# Substitutions in a minibinder against a Slackia oxidoreductase subunit

The target sequence comes from the beta subunit of a putative Slackia indolepyruvate ferredoxin oxidoreductase: MSDSAKTILLCGVGGQGTILAADLLARAAIASGDDVKLSEIHGMAQRGGAVTTVVRVGRAVGTMVADIGDADFLISFETTEALRNIAYLKQDGIAIVSDETIKPLTALTGRVPMPRGARKTLSGFGALVTPAELLARQAGSVKSVNVVLLGVLSTFLDYDEAVWLDVIRGRVPERFVDMNLKAFSLGRSFARDRAGQMG

The starting minibinder has 76 residues: SKARLWRFAYEAYRLVREGKEDMPAQLEAVFQSLRGADRKELLIGIFGGFEHAPNPKAMAAAERIYLKLLAEYERE

Here is the predicted structure of the unmutated complex.
Amino acid sequence: MSDSAKTILLCGVGGQGTILAADLLARAAIASGDDVKLSEIHGMAQRGGAVTTVVRVGRAVGTMVADIGDADFLISFETTEALRNIAYLKQDGIAIVSDETIKPLTALTGRVPMPRGARKTLSGFGALVTPAELLARQAGSVKSVNVVLLGVLSTFLDYDEAVWLDVIRGRVPERFVDMNLKAFSLGRSFARDRAGQMG
Amino acid sequence: SKARLWRFAYEAYRLVREGKEDMPAQLEAVFQSLRGADRKELLIGIFGGFEHAPNPKAMAAAERIYLKLLAEYERE
Repeated sequence: MSDSAKTILLCGVGGQGTILAADLLARAAIASGDDVKLSEIHGMAQRGGAVTTVVRVGRAVGTMVADIGDADFLISFETTEALRNIAYLKQDGIAIVSDETIKPLTALTGRVPMPRGARKTLSGFGALVTPAELLARQAGSVKSVNVVLLGVLSTFLDYDEAVWLDVIRGRVPERFVDMNLKAFSLGRSFARDRAGQMG
Repeated sequence: SKARLWRFAYEAYRLVREGKEDMPAQLEAVFQSLRGADRKELLIGIFGGFEHAPNPKAMAAAERIYLKLLAEYERE
């Protein structure tokens, strides 16, 4: 389907939100005729650490270890992790970041202080800083932040909206389907509003 | 408009990951050539690179220079 591979890096504190988001992305890609490979990035740190998921989608993709500037998209569920991983993003890549600051973990992320003002720094980089918790609450649950961010991402990929909706419907428990479909749609609407403002 | 790219974060990350003996001196030289938000961008890149230093000695050196430069940045 797609002639060129896209590399999408997903990061955040705690793995469950990134796992579901990566799974939904992979399912949408497969349903759209793309090949998909997933891998993880692990650092040298001895005391636990954030696990970062790499999803490659496209025609005949292989497994890869993400490197400096490899990612077309960086999806982060909170602002500090976006900054920790920004160097993986291509110079002209798109960062999509939930507008949240999660308390520092006592292990890896608390070893030395992060520079202050992560939200302003990301905005200065041109990241799509997304009010994902607010939008997820409007959809019915803050647990749908990951699906809001997928809604934003979906406006940059060549997969039909109907495919995304079908994938969500088939993956999440029935009682959560309506709120996740709404979360996805709110994410798409946010992205389109931002595109209109940016020109 | 296109967003400003993170070229100083990218440069800092690369220097830490390469982990050559003169990495701290190179990072300081870049830092001193920058001001304001560009200094912050460099610091973010150093921070993001810690876990990807090629060995524990390079990681420790990166952490030390980061803390020195962060302190200088915050005084300004």

Binder helix 1 lies against target Ile68, Ile86, Ala87 and Phe125. Helices 3 and 4 cover the target loop around Val112, and the binder loop between them reaches target Met44 and Arg84. Every structure and binding outcome here is computed rather than measured.

## Candidate 1: p.Glu41Ala

Glu41, on binder helix 3, rests against target Phe125. The binder with p.Glu41Ala is predicted to be a far stronger hit than the start and becomes the running best. Ala41 only grazes target Phe125, which now meets binder Ala9. Removing a carboxylate from beside this hydrophobic ring probably helps.

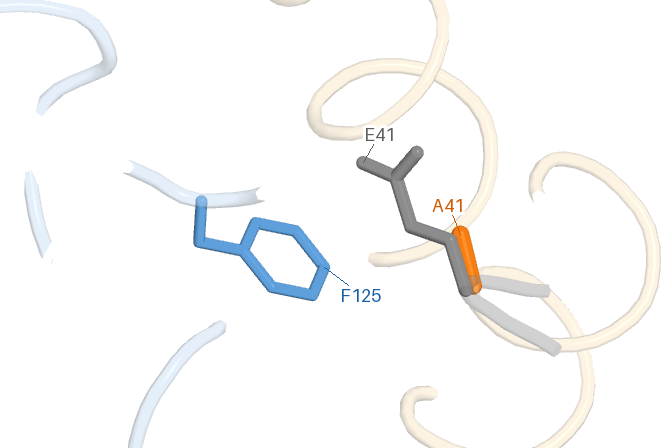
Substitution p.Glu41Ala near target Phe125, with the old side chain gray, the new one orange and target residues blue. Only one of the repeated predictions is pictured each time, with dashes for its possible hydrogen bonds; the discussion ignores those that don't recur across predictions.

## Candidate 2: p.Glu51Lys

Binder loop residue Glu51 touches target Gly43, shares a backbone hydrogen bond with Met44 and forms a salt bridge with Arg84. If p.Glu51Lys were made, predicted binding would be compromised, so Glu51 stays. Lysine keeps the backbone bond but trades the bridge for a hydrogen bond to target Asn85, perhaps a poor exchange in this design.

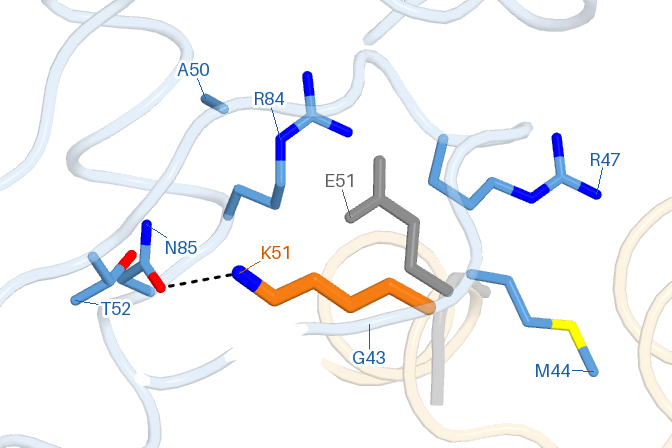
Substitution p.Glu51Lys near target Met44, Arg84 and Asn85.

## Candidate 3: p.Tyr66Val

Tyr66, on binder helix 4, covers target Val112 and hydrogen-bonds to the Pro113 backbone. In summary, p.Tyr66Val is a large predicted setback and is dropped. No reliable bound arrangement emerges, but valine plausibly lacks the reach and hydroxyl to hold this loop.

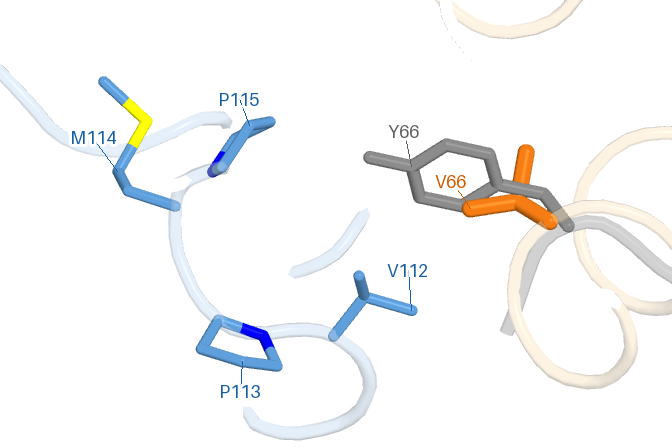
Substitution p.Tyr66Val near target Val112 and Pro113.

## Candidate 4: p.Ile65Val

Binder Ile65, also on helix 4, makes no consistent target contact. Swapped into the running best, p.Ile65Val scarcely alters predicted binding and is not kept. Valine also stays off the target, which may explain why losing a methyl group matters little.

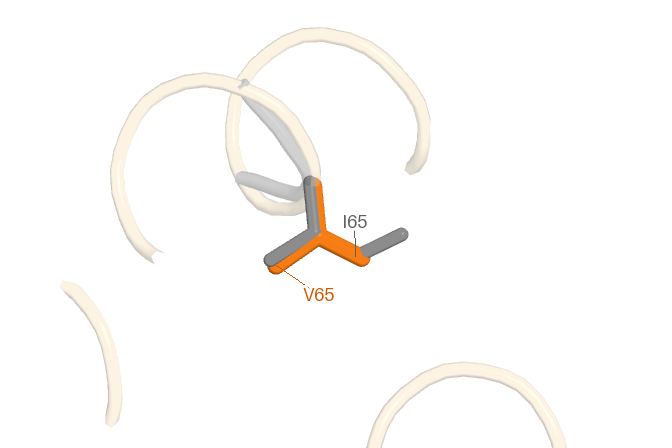
Substitution p.Ile65Val, with no target residue close enough to draw.

## Candidate 5: p.Arg14Val

Arg14, on binder helix 1, leans on target Ile68. For p.Arg14Val, the computed consequence is worse binding, so Arg14 stays. Valine hardly reaches Ile68, suggesting that arginine's long hydrocarbon stem supplies useful packing.

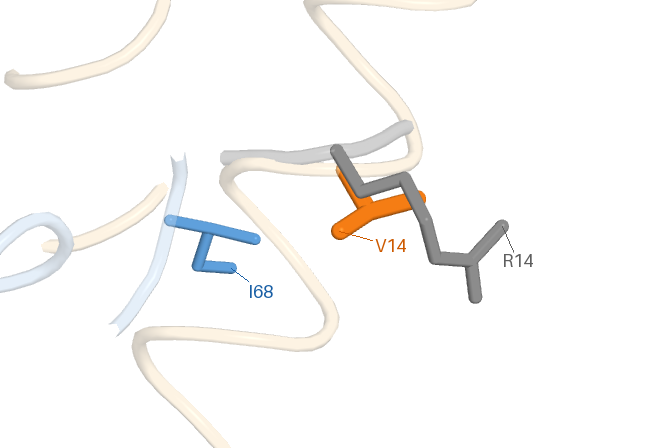
Substitution p.Arg14Val near target Ile68.

## Candidate 6: p.Trp6Phe

Trp6, on binder helix 1, sits among target Ile86, Leu89, Gln91 and Phe125. The binder with p.Trp6Phe is a far stronger predicted hit and becomes the running best. Phenylalanine keeps those partners, while binder Lys2 and Leu5 gain contact with target Phe125. The smaller ring may let the helix settle more snugly.

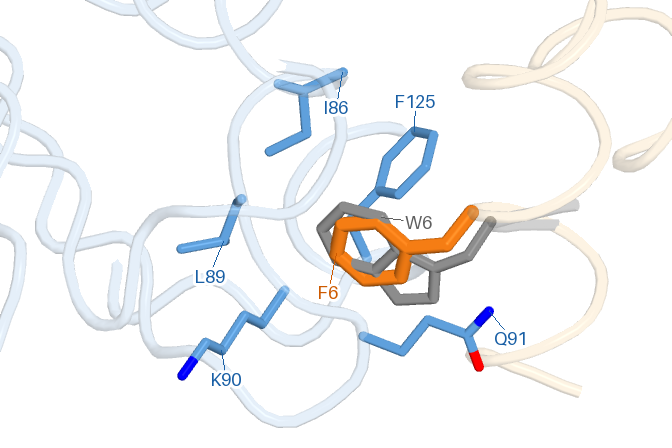
Substitution p.Trp6Phe near target Ile86, Leu89, Gln91 and Phe125.

## Candidate 7: p.Lys2Ile, p.Tyr13Phe, p.His52Pro

On binder helix 1, Lys2 touches target Phe125, and Tyr13 contacts target Ile68, Ala87 and Tyr88, hydrogen-bonding to the last. Binder loop residue His52 merely brushes the target. If these substitutions were made, predicted binding would be severely compromised, so the set is dropped. The binder cannot be placed reliably. Proline might distort the loop, but no single cause is isolated.

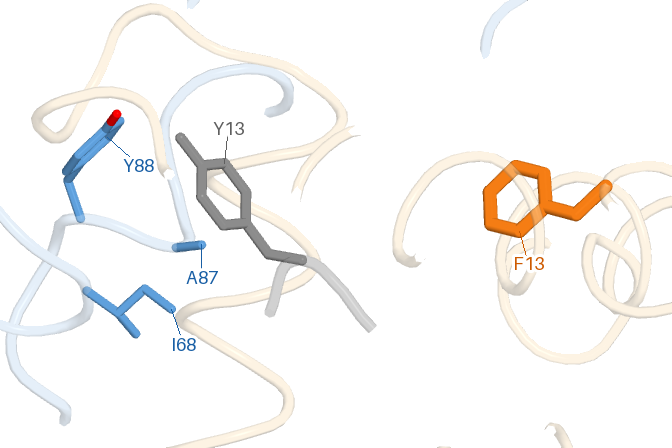
Substitution p.Tyr13Phe, overlaid on the earlier design's pose, near target Ile68, Ala87 and Tyr88.

## Candidate 8: p.Arg7Glu, p.Glu51Arg, p.Asn55Ser

Binder Arg7 (helix 1) and Asn55 (loop) graze target Gln91 and Met44 respectively, while Glu51 bonds to the target backbone at Met44 and Ala50. In summary, the set is predicted to be neutral and is not kept. Glu7 hydrogen-bonds to target Gln91, Arg51 swaps target Ala50 for Asn85, and Ser55 stays peripheral. New hydrogen bonds need not bring a net gain.

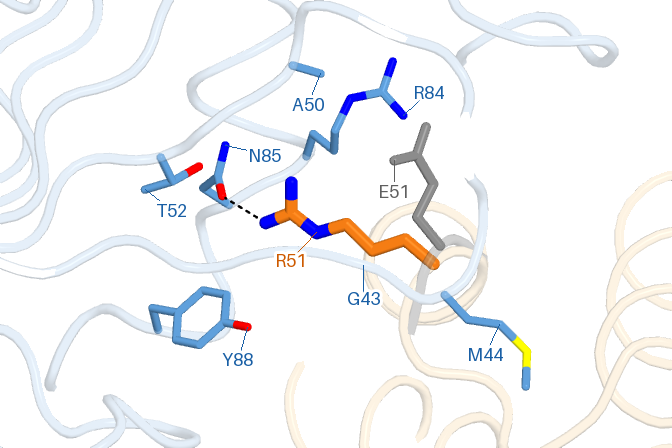
Substitution p.Glu51Arg near target Met44, Ala50 and Asn85.

## Candidate 9: p.Lys2Gln, p.Glu51Leu, p.Glu74Trp

Binder Lys2 meets target Phe125, Glu51 holds the target backbone, and Glu74 on helix 4 skims target Arg116. Swapped into the running best, these substitutions greatly impair predicted binding and are discarded. Leucine may suit the polar surroundings poorly, but without a dependable pose the cause is unresolved.

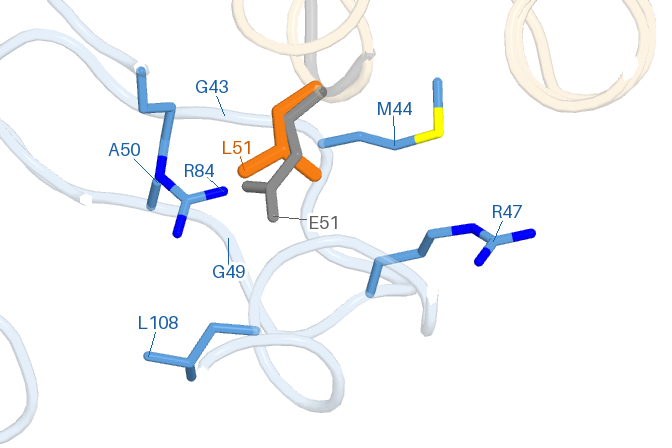
Substitution p.Glu51Leu, overlaid on the earlier design's pose, near target Met44, Ala50 and Arg84.

## Candidate 10: p.Tyr10Val, p.Tyr13Trp, p.Ile44Val

On binder helix 1, Tyr10 hydrogen-bonds to the target backbone at Leu89 and Gln91, and Tyr13 to target Tyr88. Ile44 on helix 3 contacts target Leu83, Pro115 and Thr121. The computed consequence of this trio is worse binding, so it is dropped. All those hydrogen bonds vanish, Trp13 leaves target Ile68, and Val44 retains only Leu83. Any of these losses could contribute.

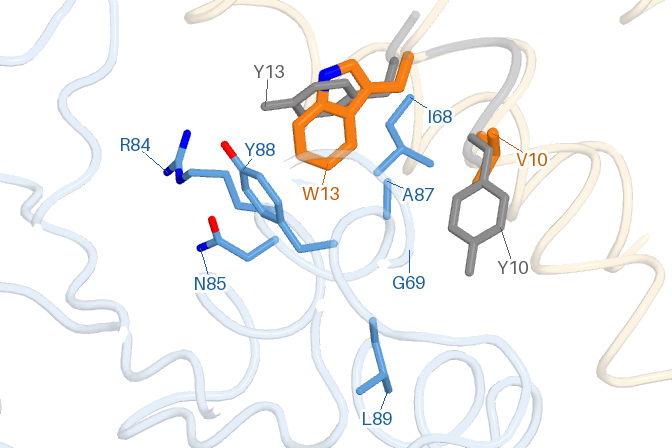
Substitutions p.Tyr10Val and p.Tyr13Trp near target Ile68, Ala87, Tyr88 and Leu89.

## Candidate 11: p.Tyr13Phe, p.Phe50Ile, p.Glu51Asp

Binder Tyr13 bonds to target Tyr88, Phe50 on helix 3 touches target Val112, and Glu51 bonds to target Met44 and Ala50. The binder with these substitutions is a stronger predicted hit and becomes the running best. Phe13 keeps its packing without the hydroxyl, and Ile50 still meets Val112. Asp51 loses Ala50 but adds hydrogen bonds to the target backbone at Met44 and Ala45. Its shorter side chain may fit there well, though the credit cannot be divided.

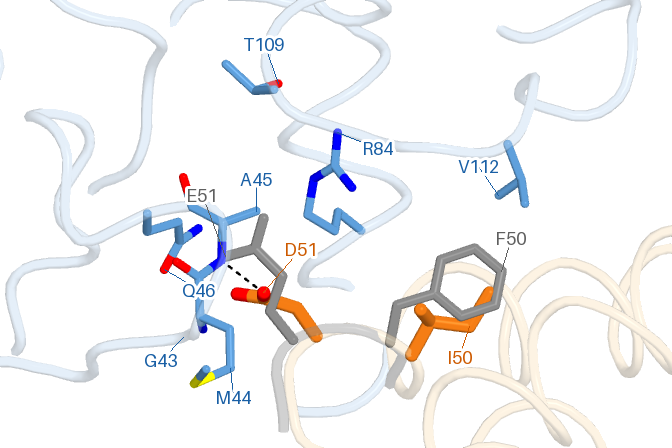
Substitutions p.Glu51Asp and p.Phe50Ile near target Met44, Ala45 and Val112.

## Candidate 12: p.Phe6Lys

Binder Phe6 nestles among target Ile86, Leu89, Gln91 and Phe125. If p.Phe6Lys were made, binding would be expected to suffer, so Phe6 stays. Lysine bonds to the Gln91 backbone but loses Ile86 and Leu89, suggesting that this patch prefers a hydrophobic ring to a charged chain.

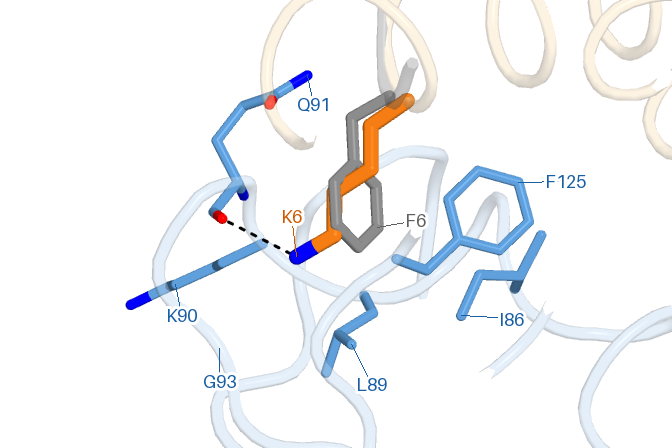
Substitution p.Phe6Lys near target Ile86, Leu89, Gln91 and Phe125.

## Candidate 13: p.Asp51Arg

Binder Asp51 holds the target backbone at Met44 and Ala45. In summary, p.Asp51Arg is a neutral change in predicted binding and is not kept. Arginine instead forms a salt bridge with target Glu81 and a hydrogen bond with Asn85. These may offset the lost bonds and repulsion from target Arg84.

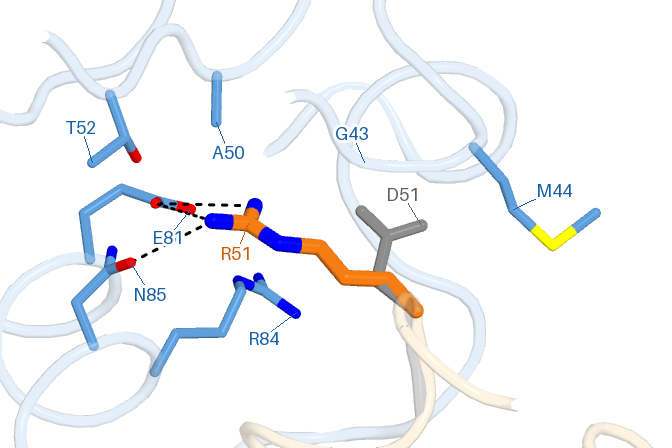
Substitution p.Asp51Arg near target Glu81, Arg84 and Asn85.

## Candidate 14: p.Ala9Ile

Ala9, on binder helix 1, touches target Phe125. With p.Ala9Ile, computed binding roughly holds, and Ala9 stays. Isoleucine additionally reaches target Ile86 and Ala87, but binder Ile44 loses target Pro115 and Thr121, so gains and losses may cancel.

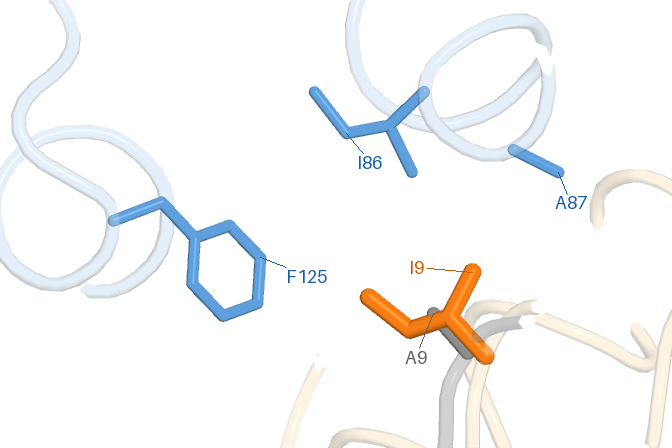
Substitution p.Ala9Ile near target Ile86, Ala87 and Phe125.

## Candidate 15: p.Leu5Tyr, p.His52Phe, p.Glu63Gln

Binder Leu5 on helix 1 contacts target Gly124 and Phe125, His52 brushes target Tyr88, and Glu63 on helix 4 pairs with target Arg111. Swapped into the running best, these substitutions impair predicted binding and are dropped. Tyr5 keeps both partners and Phe52 settles against Tyr88, but Gln63 loses the salt bridge, and binder Asp51 loses its backbone-to-backbone bond with target Met44. Either loss could matter.

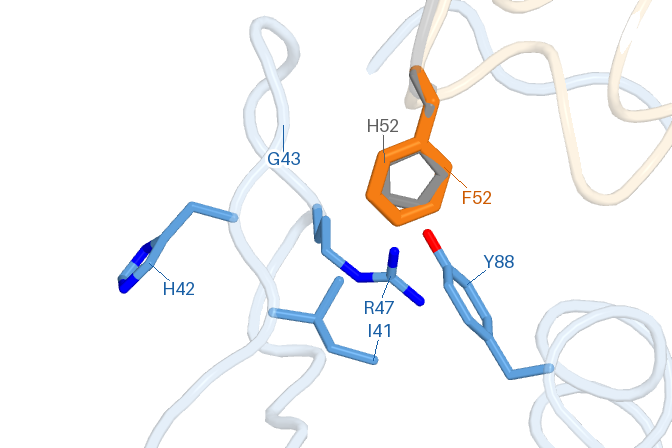
Substitution p.His52Phe near target His42, Gly43 and Tyr88.

## What this target wants from a binder

The best design overall, predicted to bind far better than the start, carries p.Trp6Phe, p.Tyr13Phe, p.Glu41Ala, p.Phe50Ile and p.Glu51Asp: SKARLFRFAYEAFRLVREGKEDMPAQLEAVFQSLRGADRKALLIGIFGGIDHAPNPKAMAAAERIYLKLLAEYERE

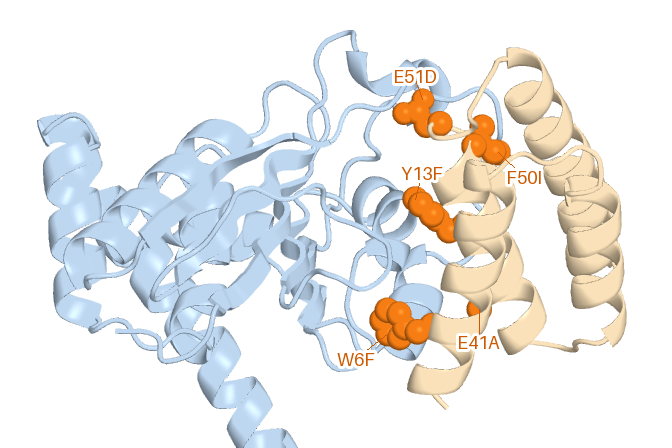
The final complex, with the target pale blue, the binder pale orange and side chains that differ from the start as orange spheres.

The predictions most clearly favor hydrophobic surroundings for target Phe125: phenylalanine over tryptophan or lysine at binder position 6, and alanine over glutamate at 41. They also favor the long Arg14 against target Ile68, and Tyr66 against target Val112 and Pro113.

Grouped substitutions give weaker support to binder Tyr10 for backbone hydrogen bonds, Phe13, Ile44 and Ile50 for hydrophobic packing, and Glu63 for its salt bridge. Binder position 51 accepts aspartate or arginine through different polar partners, so charge alone does not explain lysine's poorer showing.

The predictions argue against charge at binder positions 6 and 41, and against shortening the side chains at 14 and 66 to valine. Extra contacts, as with Ile9, need not improve predicted binding.